Q: Which surface of the target does this nanobody cover? The target is a DUF3136 domain-containing protein from Synechococcales, and both chains are numbered straight along the sequences shown, with no antibody numbering scheme.
Target: MAKAPKITIDELEAKYPLYCKALKLLVKEARAIEEIKRSLCWDRLALLHRSLPGRYKSPEHLMDLLQRPQPVS
Starting nanobody: EVQLAESGGGLVEPGGSLRLSCAASGRTSSILTMGWGRQAPGKQRELVATIDRGGLAAYVDSVKGRFTISRDNAKNTVYLQMNSLKPEDTAVYYCNAFLELRGGVFGESWGQGTQVTVSS

Here is the predicted structure of the unmutated complex.
């Protein structure tokens, strides 16, 4: 059985560019996750996420992917 | 800046329908999403529906199946078609926009609100 590829931010940007841009803007403000999640901006994105396919999991998951440090090789 | 102008509120009987409109003007290219919130007396403002520029739309559970948000990109206008209205839908309805500002900063714009009253 072939494993489904894990989602990436590049895939999100390709398929849902406006949602991805909004999510990136929230993360770029460098606020703590709990502060971000209390905002109407977050509520708006979380609501939109409910229309995305289930493989995108949750807004929290996508935010975590965006916030992961890039390895320095 | 972005200015939002709502219209279409009014008095309606339970089971009735209303269509709200919100026209955006100004720097409308900065708009990422538009939507509707509402505030009933004595309650906090809550999101109702949202739509992005590409047409992806979502709704809170209490209105799903009864309300439809849509967008006319040529007119920078969003609509909220409200069907099967209930007394608990009574509130001031506010149009809102989530904006991308310079330097990766968020902005929000809210209209002045339009009253919707559902009463028998």
């Amino acid at each position: 059985m072939a494993k489904a590829p894990k989602i990436t931010i590049d895939e999100l940007e390709a398929k849902y560019p406006l949602y991805c841009k909004a999510l990136k803007l929230l993360v770029k403000e460098a606020r703590a996750i709990e502060e971000i999640k209390r905002s109407l901006c977050w509520d708006r994105l979380a609501l939109l996420h409910r229309s995305l396919p289930g493989r995108y999991k949750s807004p929290e998951h996508l935010m975590d992917l965006l916030q992961r440090p890039q390895p320095v090789s | 800046e972005v200015q939002l102008a709502e219209s279409g509120g009014g008095l309606v009987e339970p089971g009735g329908s209303l269509r709200l409109s919100c026209a955006a003007s100004g720097r409308t290219s900065s708009i990422l999403t538009m939507g509707w919130g509402r505030q009933a007396p004595g309650k906090q403002r809550e999101l109702v529906a949202t739509i992005d520029r590409g047409g992806l739309a979502a709704y809170v559970d209490s209105v799903k199946g009864r309300f439809t948000i849509s967008r006319d990109n040529a007119k920078n206008t969003v609509y909220l078609q409200m069907n099967s209205l209930k007394p608990e839908d009574t509130a001031v309805y506010y149009c809102n926009a989530f904006l991308e500002l310079r330097g990766g900063v968020f902005g929000e714009s809210w209209g002045q609100g339009t009253q919707v009253t559902v009463s028998s």

A: It covers a helical face that is mostly greasy, with L18, A22, L25, L26, L40, C41, L47 and L48, edged by the charged K21, E29, R44 and R50. In the starting pose, the binder's L32 lies over the target's K21 and A22, its E100 forms a salt bridge with K21, its D61 forms one with R50, and its W110 rests on L40. All of this, structures and outcomes alike, is model prediction and not laboratory measurement.

Q: And what is each mutant compared with?

A: With the template, the best design so far, which at first is the starting nanobody. A mutant that beats it becomes the new template with all its mutations; any other is dropped.

Q: Consider D52S/L56S/F106W. In the binder, D52 touches the target's L18, L56 touches L48 and S51, and F106 sits on L25, L26 and E29, with a backbone H-bond to E29. Does the mutant raise, lower, or preserve predicted binding?

A: Lowers it, by a large predicted margin. The model finds no placement it trusts, so there are no new contacts to read. Two serines offer less surface than the residues they replace, which may contribute, but the three mutations can't be separated.

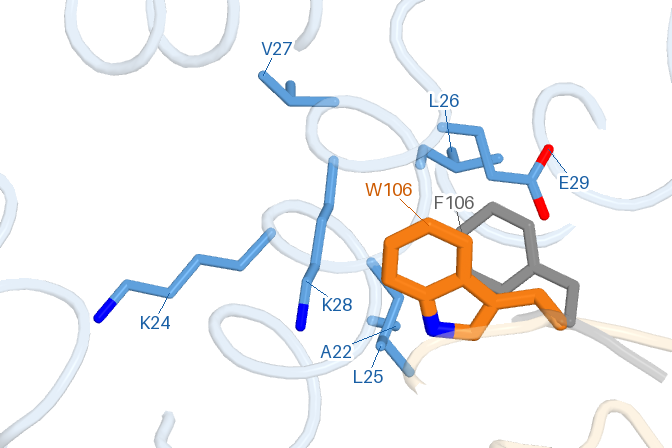
F106W laid onto the template's pose, with the old side chain gray, the new one orange and target residues including A22, L25, L26 and E29 blue. These views use one predicted model apiece and draw its polar contacts as dashes; some don't hold up in repeat predictions, and the text doesn't count them.

Q: How's predicted binding affected by D52K/F106Y? The same D52 and F106 contacts are at stake.

A: Negatively, and strongly so in the prediction. Again the pose is too uncertain to interpret. One plausible factor is that tyrosine brings a polar hydroxyl to a spot lined by the target's L25 and L26, though the charge reversal at 52 could matter just as much.

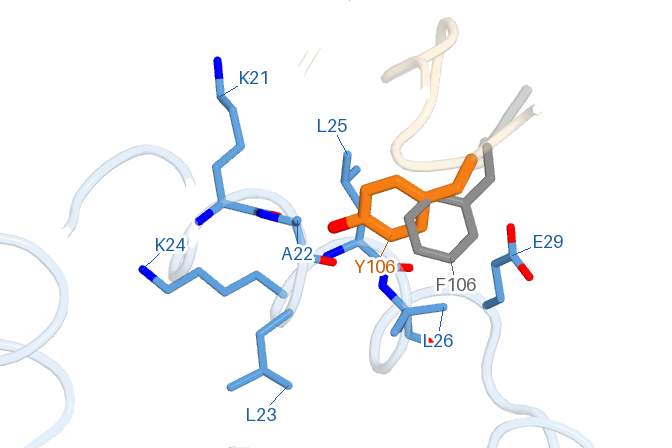
F106Y laid onto the template's pose, with the target's K21, A22, L25, L26 and E29 among the residues drawn.

Q: Does V105G/F106L reduce the binder's predicted affinity for the target? V105 only grazes the target's E29, while F106 has the contacts already described.

A: No, it is predicted to raise it. G105 still only grazes E29. L106 keeps L25 and L26, picks up C41, and gives up the contact and backbone H-bond with E29. Leucine stays greasy without the bulk of a ring, which may suit this spot, but V105G could share the credit. The template now carries G105 and L106.

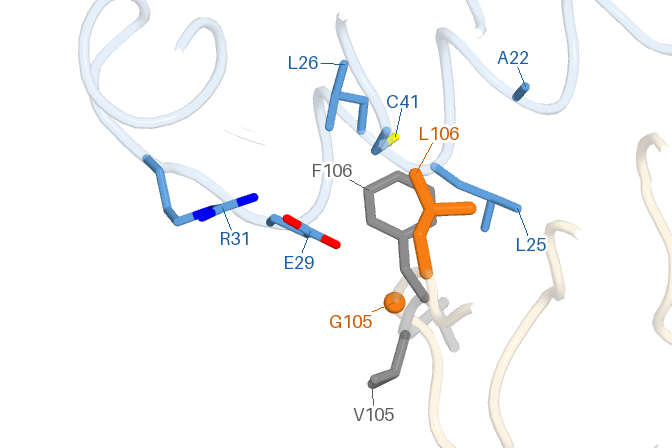
F106L and V105G beside the target's A22, L25, L26, E29, R31 and C41.

Q: Consider T33E/R53K. T33 lightly touches the target's R44 and L48, and R53 lies on L18. Does this raise, lower, or preserve predicted binding?

A: Lowers it, with a large predicted loss. No reliable pose comes out. On charge alone, a glutamate near the target's R44 might look helpful, and R53K keeps its positive charge, so the known contacts don't explain this result.

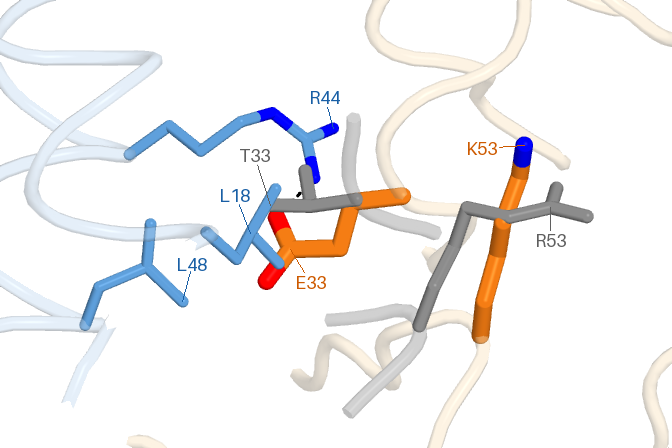
T33E and R53K near the target's L18, R44 and L48.

Q: How's predicted binding affected by G54R/L56I? G54 just brushes the target's L18; in the current template, L56 reaches Y16, L48, S51 and L52.

A: Negatively, by a wide predicted margin, and the model can't settle the binder on the surface. Arginine puts a long, charged side chain beside greasy L18 where there was none, a possible cause. Whether isoleucine also hurts can't be told from this mutant.

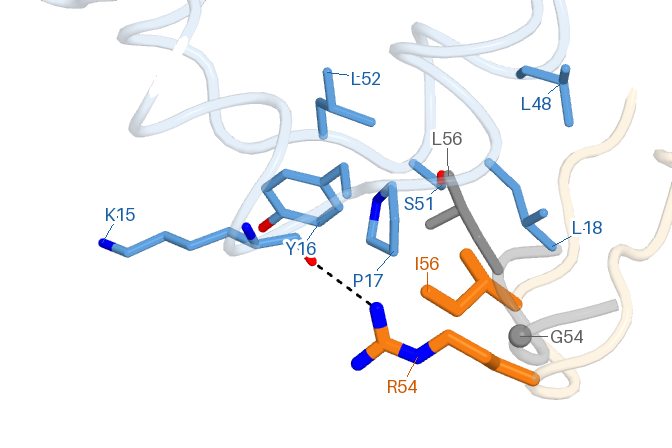
L56I and G54R near the target's Y16, L18, L48, S51 and L52.

Q: Does T33V/L56G/L106V reduce the predicted affinity? T33 and L56 have the contacts just given, and L106 packs against the target's L25, L26 and C41.

A: Yes, the prediction is a clear reduction, though not among the most severe. V33 gains firmer contact with L18, R44 and L48, but G56 holds nothing steadily, and V106 keeps L25 and meets E29 while losing L26 and C41. Nearby, the binder's L32 swaps A22 for L18, and T50 and A58 both lose L48. The likely problem is lost greasy surface, since glycine has no side chain and valine is shorter than leucine.

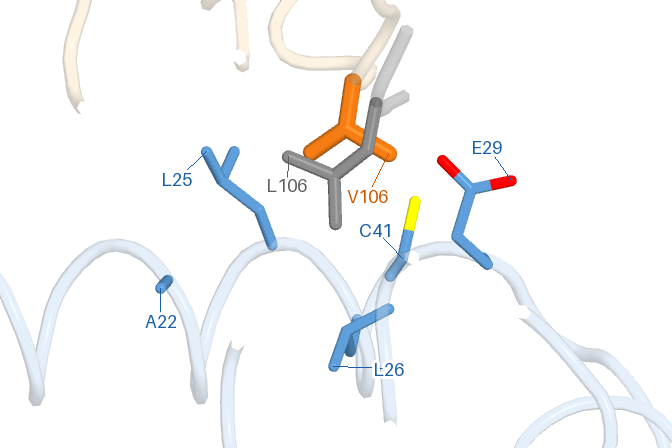
L106V beside the target's A22, L25, L26, E29 and C41.

Q: Consider D52F/Y59R/E100T. D52 rests on the target's L18, Y59 skims L47 and R50, and E100 packs on L25 and forms a salt bridge with K21. Raise, lower, or preserve predicted binding?

A: Lowers it, a plain predicted drop. F52 spreads over L18, Y19 and L48, yet R59 only skims L47, and the binder's T50 loses its contact with that same target leucine. T100 still touches L25, but being uncharged it can't pair with K21, which is a reasonable suspect for the loss.

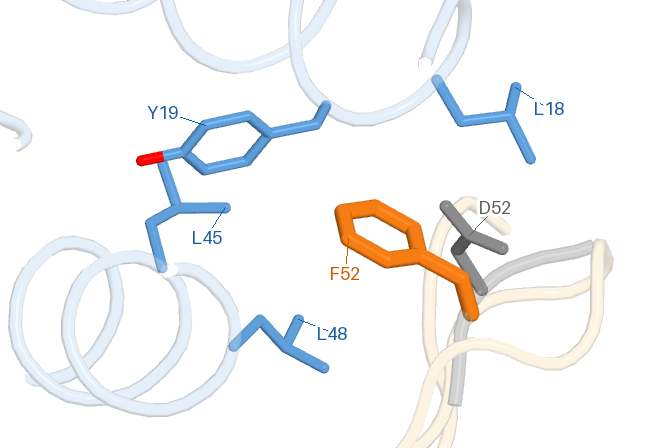
D52F near the target's L18, Y19, L45 and L48.

Q: How's predicted binding affected by L32I/T50N/E100W? L32 covers the target's K21 and A22, T50 sits against L47 and L48, and E100 has the contacts just described.

A: Negatively, with a large predicted drop and no dependable pose. Tryptophan, like threonine before it, can't replace glutamate's charge opposite K21. That may be part of the answer, but the other two mutations are not ruled out.

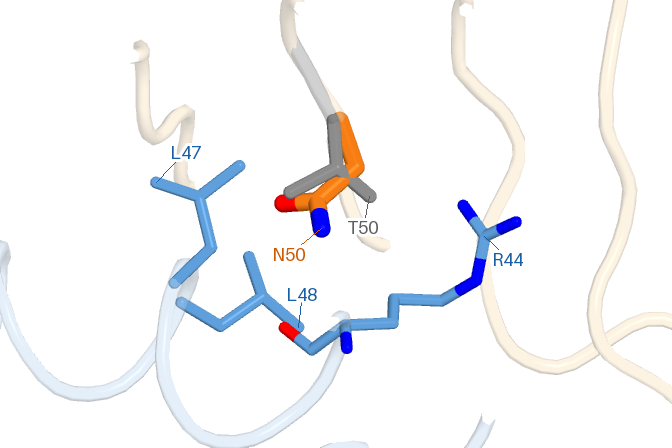
T50N laid onto the template's pose, near the target's R44, L47 and L48.

Q: Does T33R/Y59F/L106P reduce the predicted affinity? T33 and Y59 touch the target only lightly, at R44 and L48 and at L47 and R50, while L106 packs on L25, L26 and C41.

A: Yes, it reduces it greatly in the model, which can't place this mutant with confidence. Proline is shorter than leucine and restricts the backbone, so it may fail to fill the greasy site. T33R also brings a positive charge near R44, so the blame stays shared.

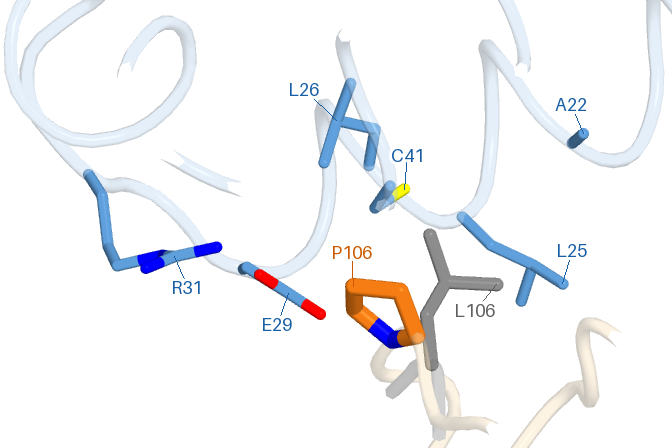
L106P laid onto the template's pose, with the target's A22, L25, L26, E29, R31 and C41.

Q: Consider Y59F/F98R. Y59 still makes only light contact, and F98 packs on the target's C41 and R44. Does this raise, lower, or preserve predicted binding?

A: Lowers it, and the predicted loss is large. There is no trustworthy new pose. An arginine at 98 would set one positive charge against another at the target's R44, so repulsion is a fair inference, with Y59F as a lesser unknown.

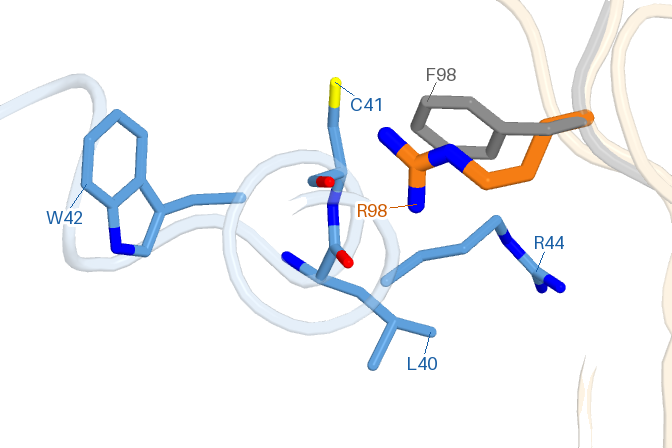
F98R laid onto the template's pose, near the target's L40, C41, W42 and R44.

Q: How's predicted binding affected by T50W/A58M? Both old residues lie on the target's L47 and L48.

A: Negatively, again by a large predicted margin, and the pose is unresolved. Tryptophan is far bulkier than threonine, so crowding at 50 is plausible. The effect of methionine at 58 can't be isolated.

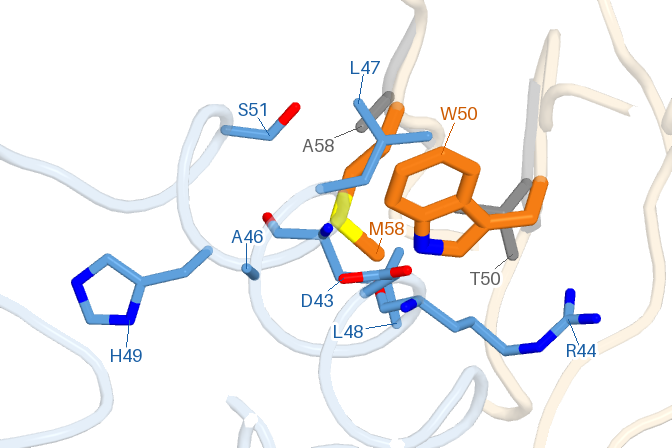
T50W and A58M laid onto the template's pose, with the target's R44, L47, L48 and S51 among the residues drawn.

Q: Does T33W/L56Y/A58W reduce the predicted affinity? T33 grazes the target's R44 and L48, L56 touches Y16, L48, S51 and L52, and A58 touches L47 and L48.

A: Yes, sharply, according to the prediction, with no pose firm enough to describe. Two tryptophans replace small residues here, and a tyrosine replaces a leucine. So much added bulk may simply not fit, though no single mutation can be singled out.

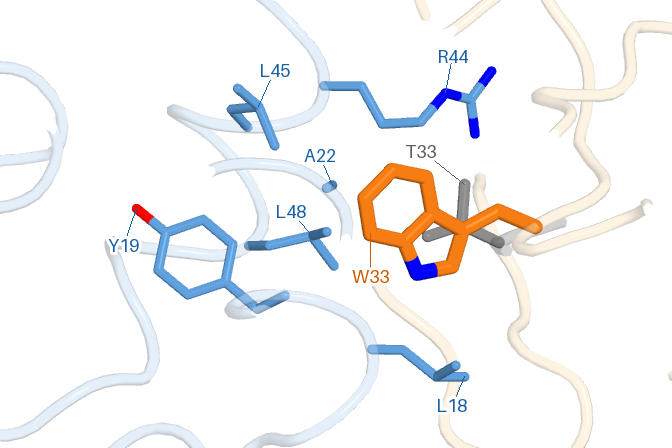
T33W near the target's L18, Y19, A22, R44, L45 and L48.

Q: Consider T33G/R53S/F98A. T33 grazes R44 and L48 on the target, R53 packs on L18, and F98 packs on C41 and R44. Raise, lower, or preserve predicted binding?

A: Raises it, a plain predicted gain. The replaced residues themselves touch less: G33 only grazes R44, S53 only grazes L18, and A98 keeps R44 but not C41. Meanwhile T50 gains R44 and L106 gains A22, although N96 loses an H-bond to R44. Smaller side chains may let their neighbours sit closer; which of the three matters most is unknown. G33, S53 and A98 join the template.

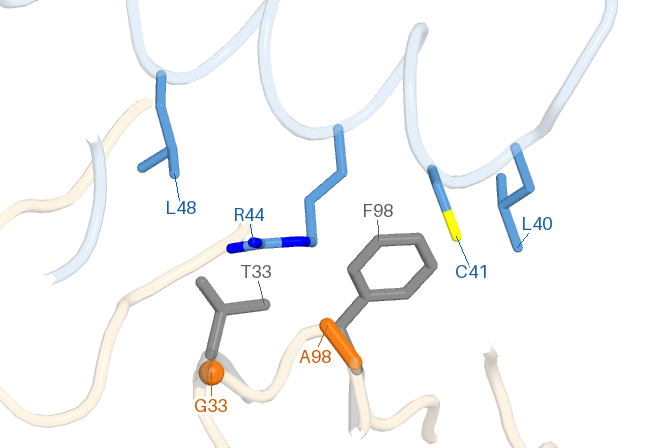
F98A and T33G near the target's L40, C41, R44 and L48.

Q: How's predicted binding affected by L32V/T50H/Y59F? L32 packs on the target's K21 and A22, T50 on R44, L47 and L48, and Y59 lightly meets L47 and R50.

A: Negatively, and the predicted loss is large. V32 merely skims L18, A22 and L25, H50 keeps R44 and L48 but drops L47, and F59 touches what Y59 did. The binder's V60 also loses the target's L47. Valine's shorter side chain probably covers less than leucine's, though histidine may contribute too.

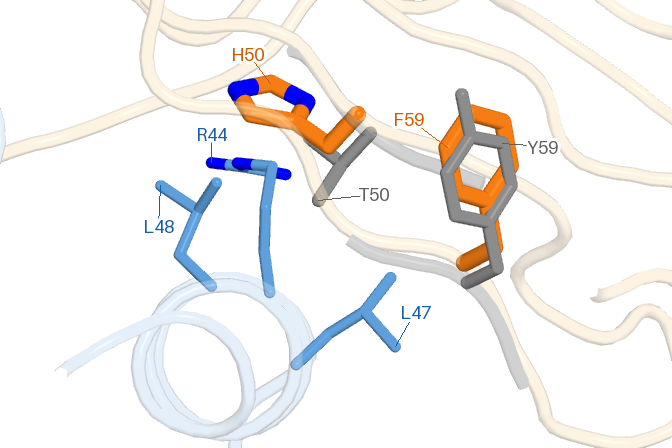
T50H and Y59F near the target's R44, L47 and L48.

Q: Does D52P/L56S/A58L reduce the predicted affinity? D52 lies on the target's L18, L56 on Y16, L48 and L52, and A58 on L47 and L48.

A: Yes, with a large computed drop. P52 grazes L18, R44 and L48, S56 has no steady contact, and L58 keeps both of its leucines. The binder's L47 gains the target's L47, but L32 loses A22 and T50 loses L47 and L48. Serine is too small and polar to replace leucine's greasy surface, a likely part of the cause alongside D52P.

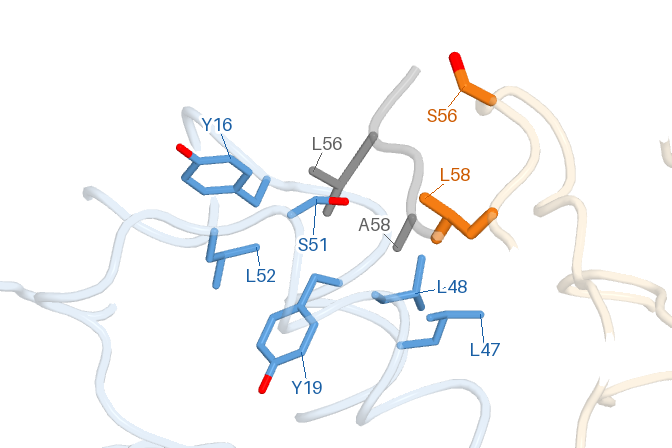
A58L and L56S near the target's Y16, Y19, L47, L48, S51 and L52.

Q: Consider L56I/L106R/E108D. L56 is as before; L106 packs on the target's A22, L25 and C41, with a backbone H-bond to E29; E108 rests on L40. Does this raise, lower, or preserve predicted binding?

A: Lowers it, by a large predicted amount, despite new polar contacts. R106 forms a salt bridge with E29 and D108 one with R44, while Y59's backbone H-bonds to R50 and N96 H-bonds to R44. But I56 keeps only Y16, and R106 sits close to the like-charged R31. Placing a charge in a largely greasy site may cost more than the salt bridge returns, though I56 could also be at fault.

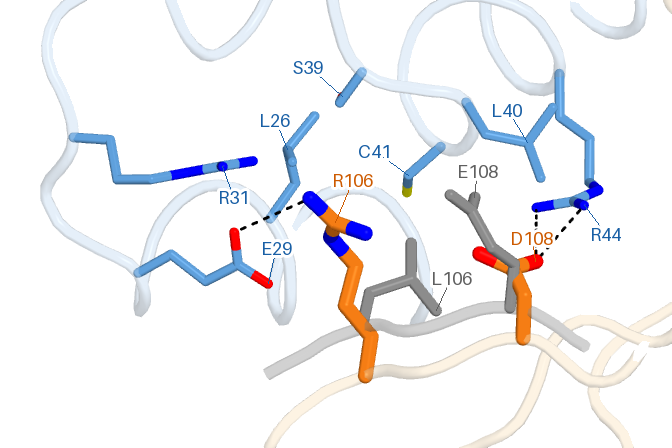
L106R and E108D near the target's L26, E29, R31, L40, C41 and R44.

Q: How's predicted binding affected by D52R/L106Q? D52 packs on the target's L18, and L106 has the contacts just listed.

A: Negatively, with another large predicted loss and no settled pose. Glutamine is polar where the target offers A22, L25 and C41, a plausible mismatch. Swapping an acid for a base at 52 may also hurt.

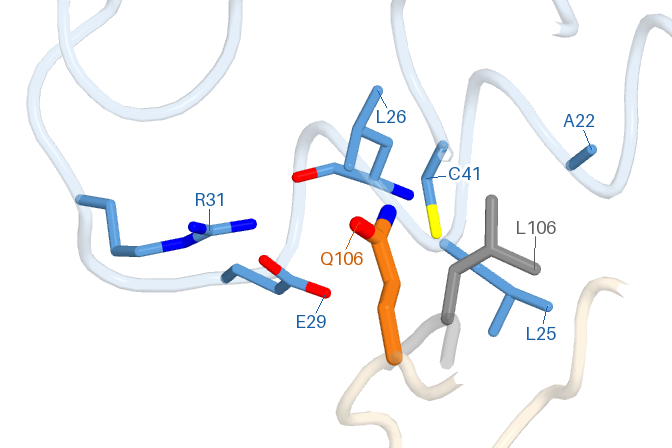
L106Q laid onto the template's pose, near the target's A22, L25, L26, E29, R31 and C41.

Q: Does A57T/A98F/G105V reduce the predicted affinity? A57 makes a backbone H-bond to the target's S51, A98 packs on R44, and G105 grazes L25 and E29.

A: Yes, it is predicted to reduce it, plainly but not drastically. T57 keeps the backbone H-bond, F98 still packs on R44, and V105 grazes only E29. N96 gains an H-bond to R44 and E108 a salt bridge with it, so the contacts don't explain the loss.

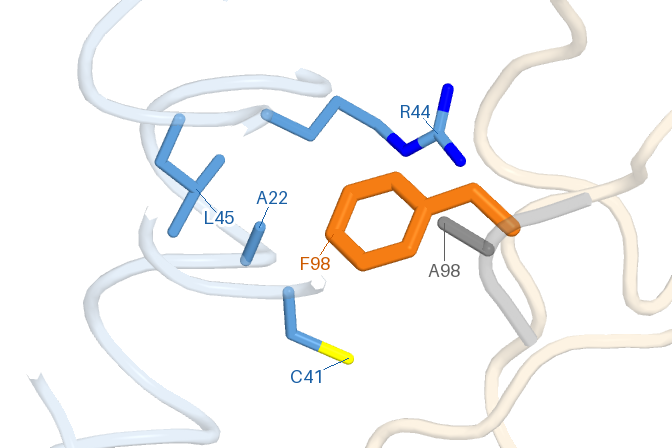
A98F near the target's A22, C41, R44 and L45.

Q: Consider D52E/A58Q/E108M. D52 packs on the target's L18, A58 on L47 and L48, and E108 on L40. Raise, lower, or preserve predicted binding?

A: Raises it, a plain predicted improvement. E52 covers L18 and L48, and its side chain H-bonds to the backbone of Y19. Q58 keeps its leucines, adds R50 and H-bonds to S51. M108 covers L40, C41 and R44. The binder's L47 also gains the target's L47, and Y59 a backbone H-bond to R50. On the debit side, T50 loses L47, L56 loses L52, and A57 loses its backbone H-bond. Longer side chains with more reach may explain the gain, shared in unknown parts. All three mutations enter the template.

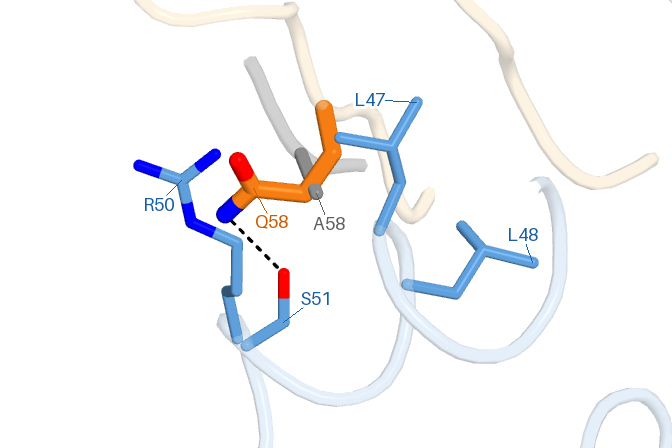
A58Q near the target's L47, L48, R50 and S51.

Q: Which design is best overall?

A: That last mutant, predicted to bind far better than the starting nanobody, with a confidently modelled interface. It combines T33G, D52E, R53S, A58Q, F98A, V105G, F106L and E108M.
Best design: EVQLAESGGGLVEPGGSLRLSCAASGRTSSILGMGWGRQAPGKQRELVATIESGGLAQYVDSVKGRFTISRDNAKNTVYLQMNSLKPEDTAVYYCNAALELRGGGLGMSWGQGTQVTVSS

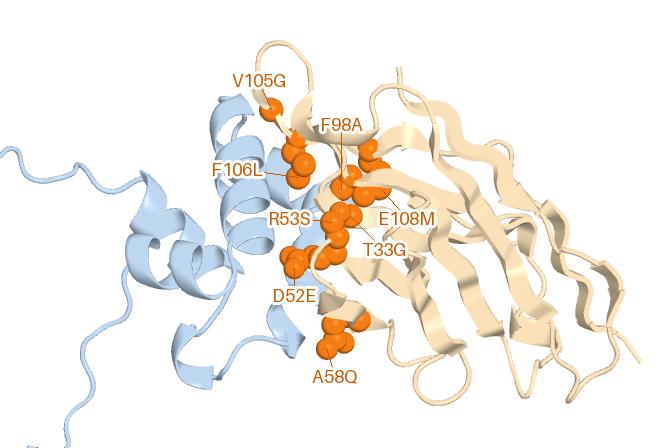
The whole final complex, target pale blue and binder pale orange, with the side chains that differ from the start shown as orange spheres.

Q: So what does this target want from a binder?

A: The predictions favor a greasy core with a few well-placed polar partners. At 106, facing the target's A22, L25, L26 and C41, they favor leucine; aromatic, polar, charged, proline and valine replacements all appear in losing mutants. Leucine is also the safer choice at 32 and 56, where even isoleucine appears only in losers.

At 52, they favor an acid, with glutamate reaching Y19's backbone. Keeping E100 opposite K21 looks wise, as does leaving D61, never mutated, paired with R50. Threonine at 50 outlasts asparagine, tryptophan and histidine. At 58, glutamine does well where methionine, tryptophan and leucine do not, so length alone isn't the key. Methionine at 108 suits L40, C41 and R44.

Small residues are favored at 33, 53, 98 and 105. What to avoid is added positive charge near R44, extra bulk at 33 or 50, and polar groups at 106. Every mutant combines mutations, so these are leanings about positions, not proven single effects, and whether any of these designs really binds is still unknown.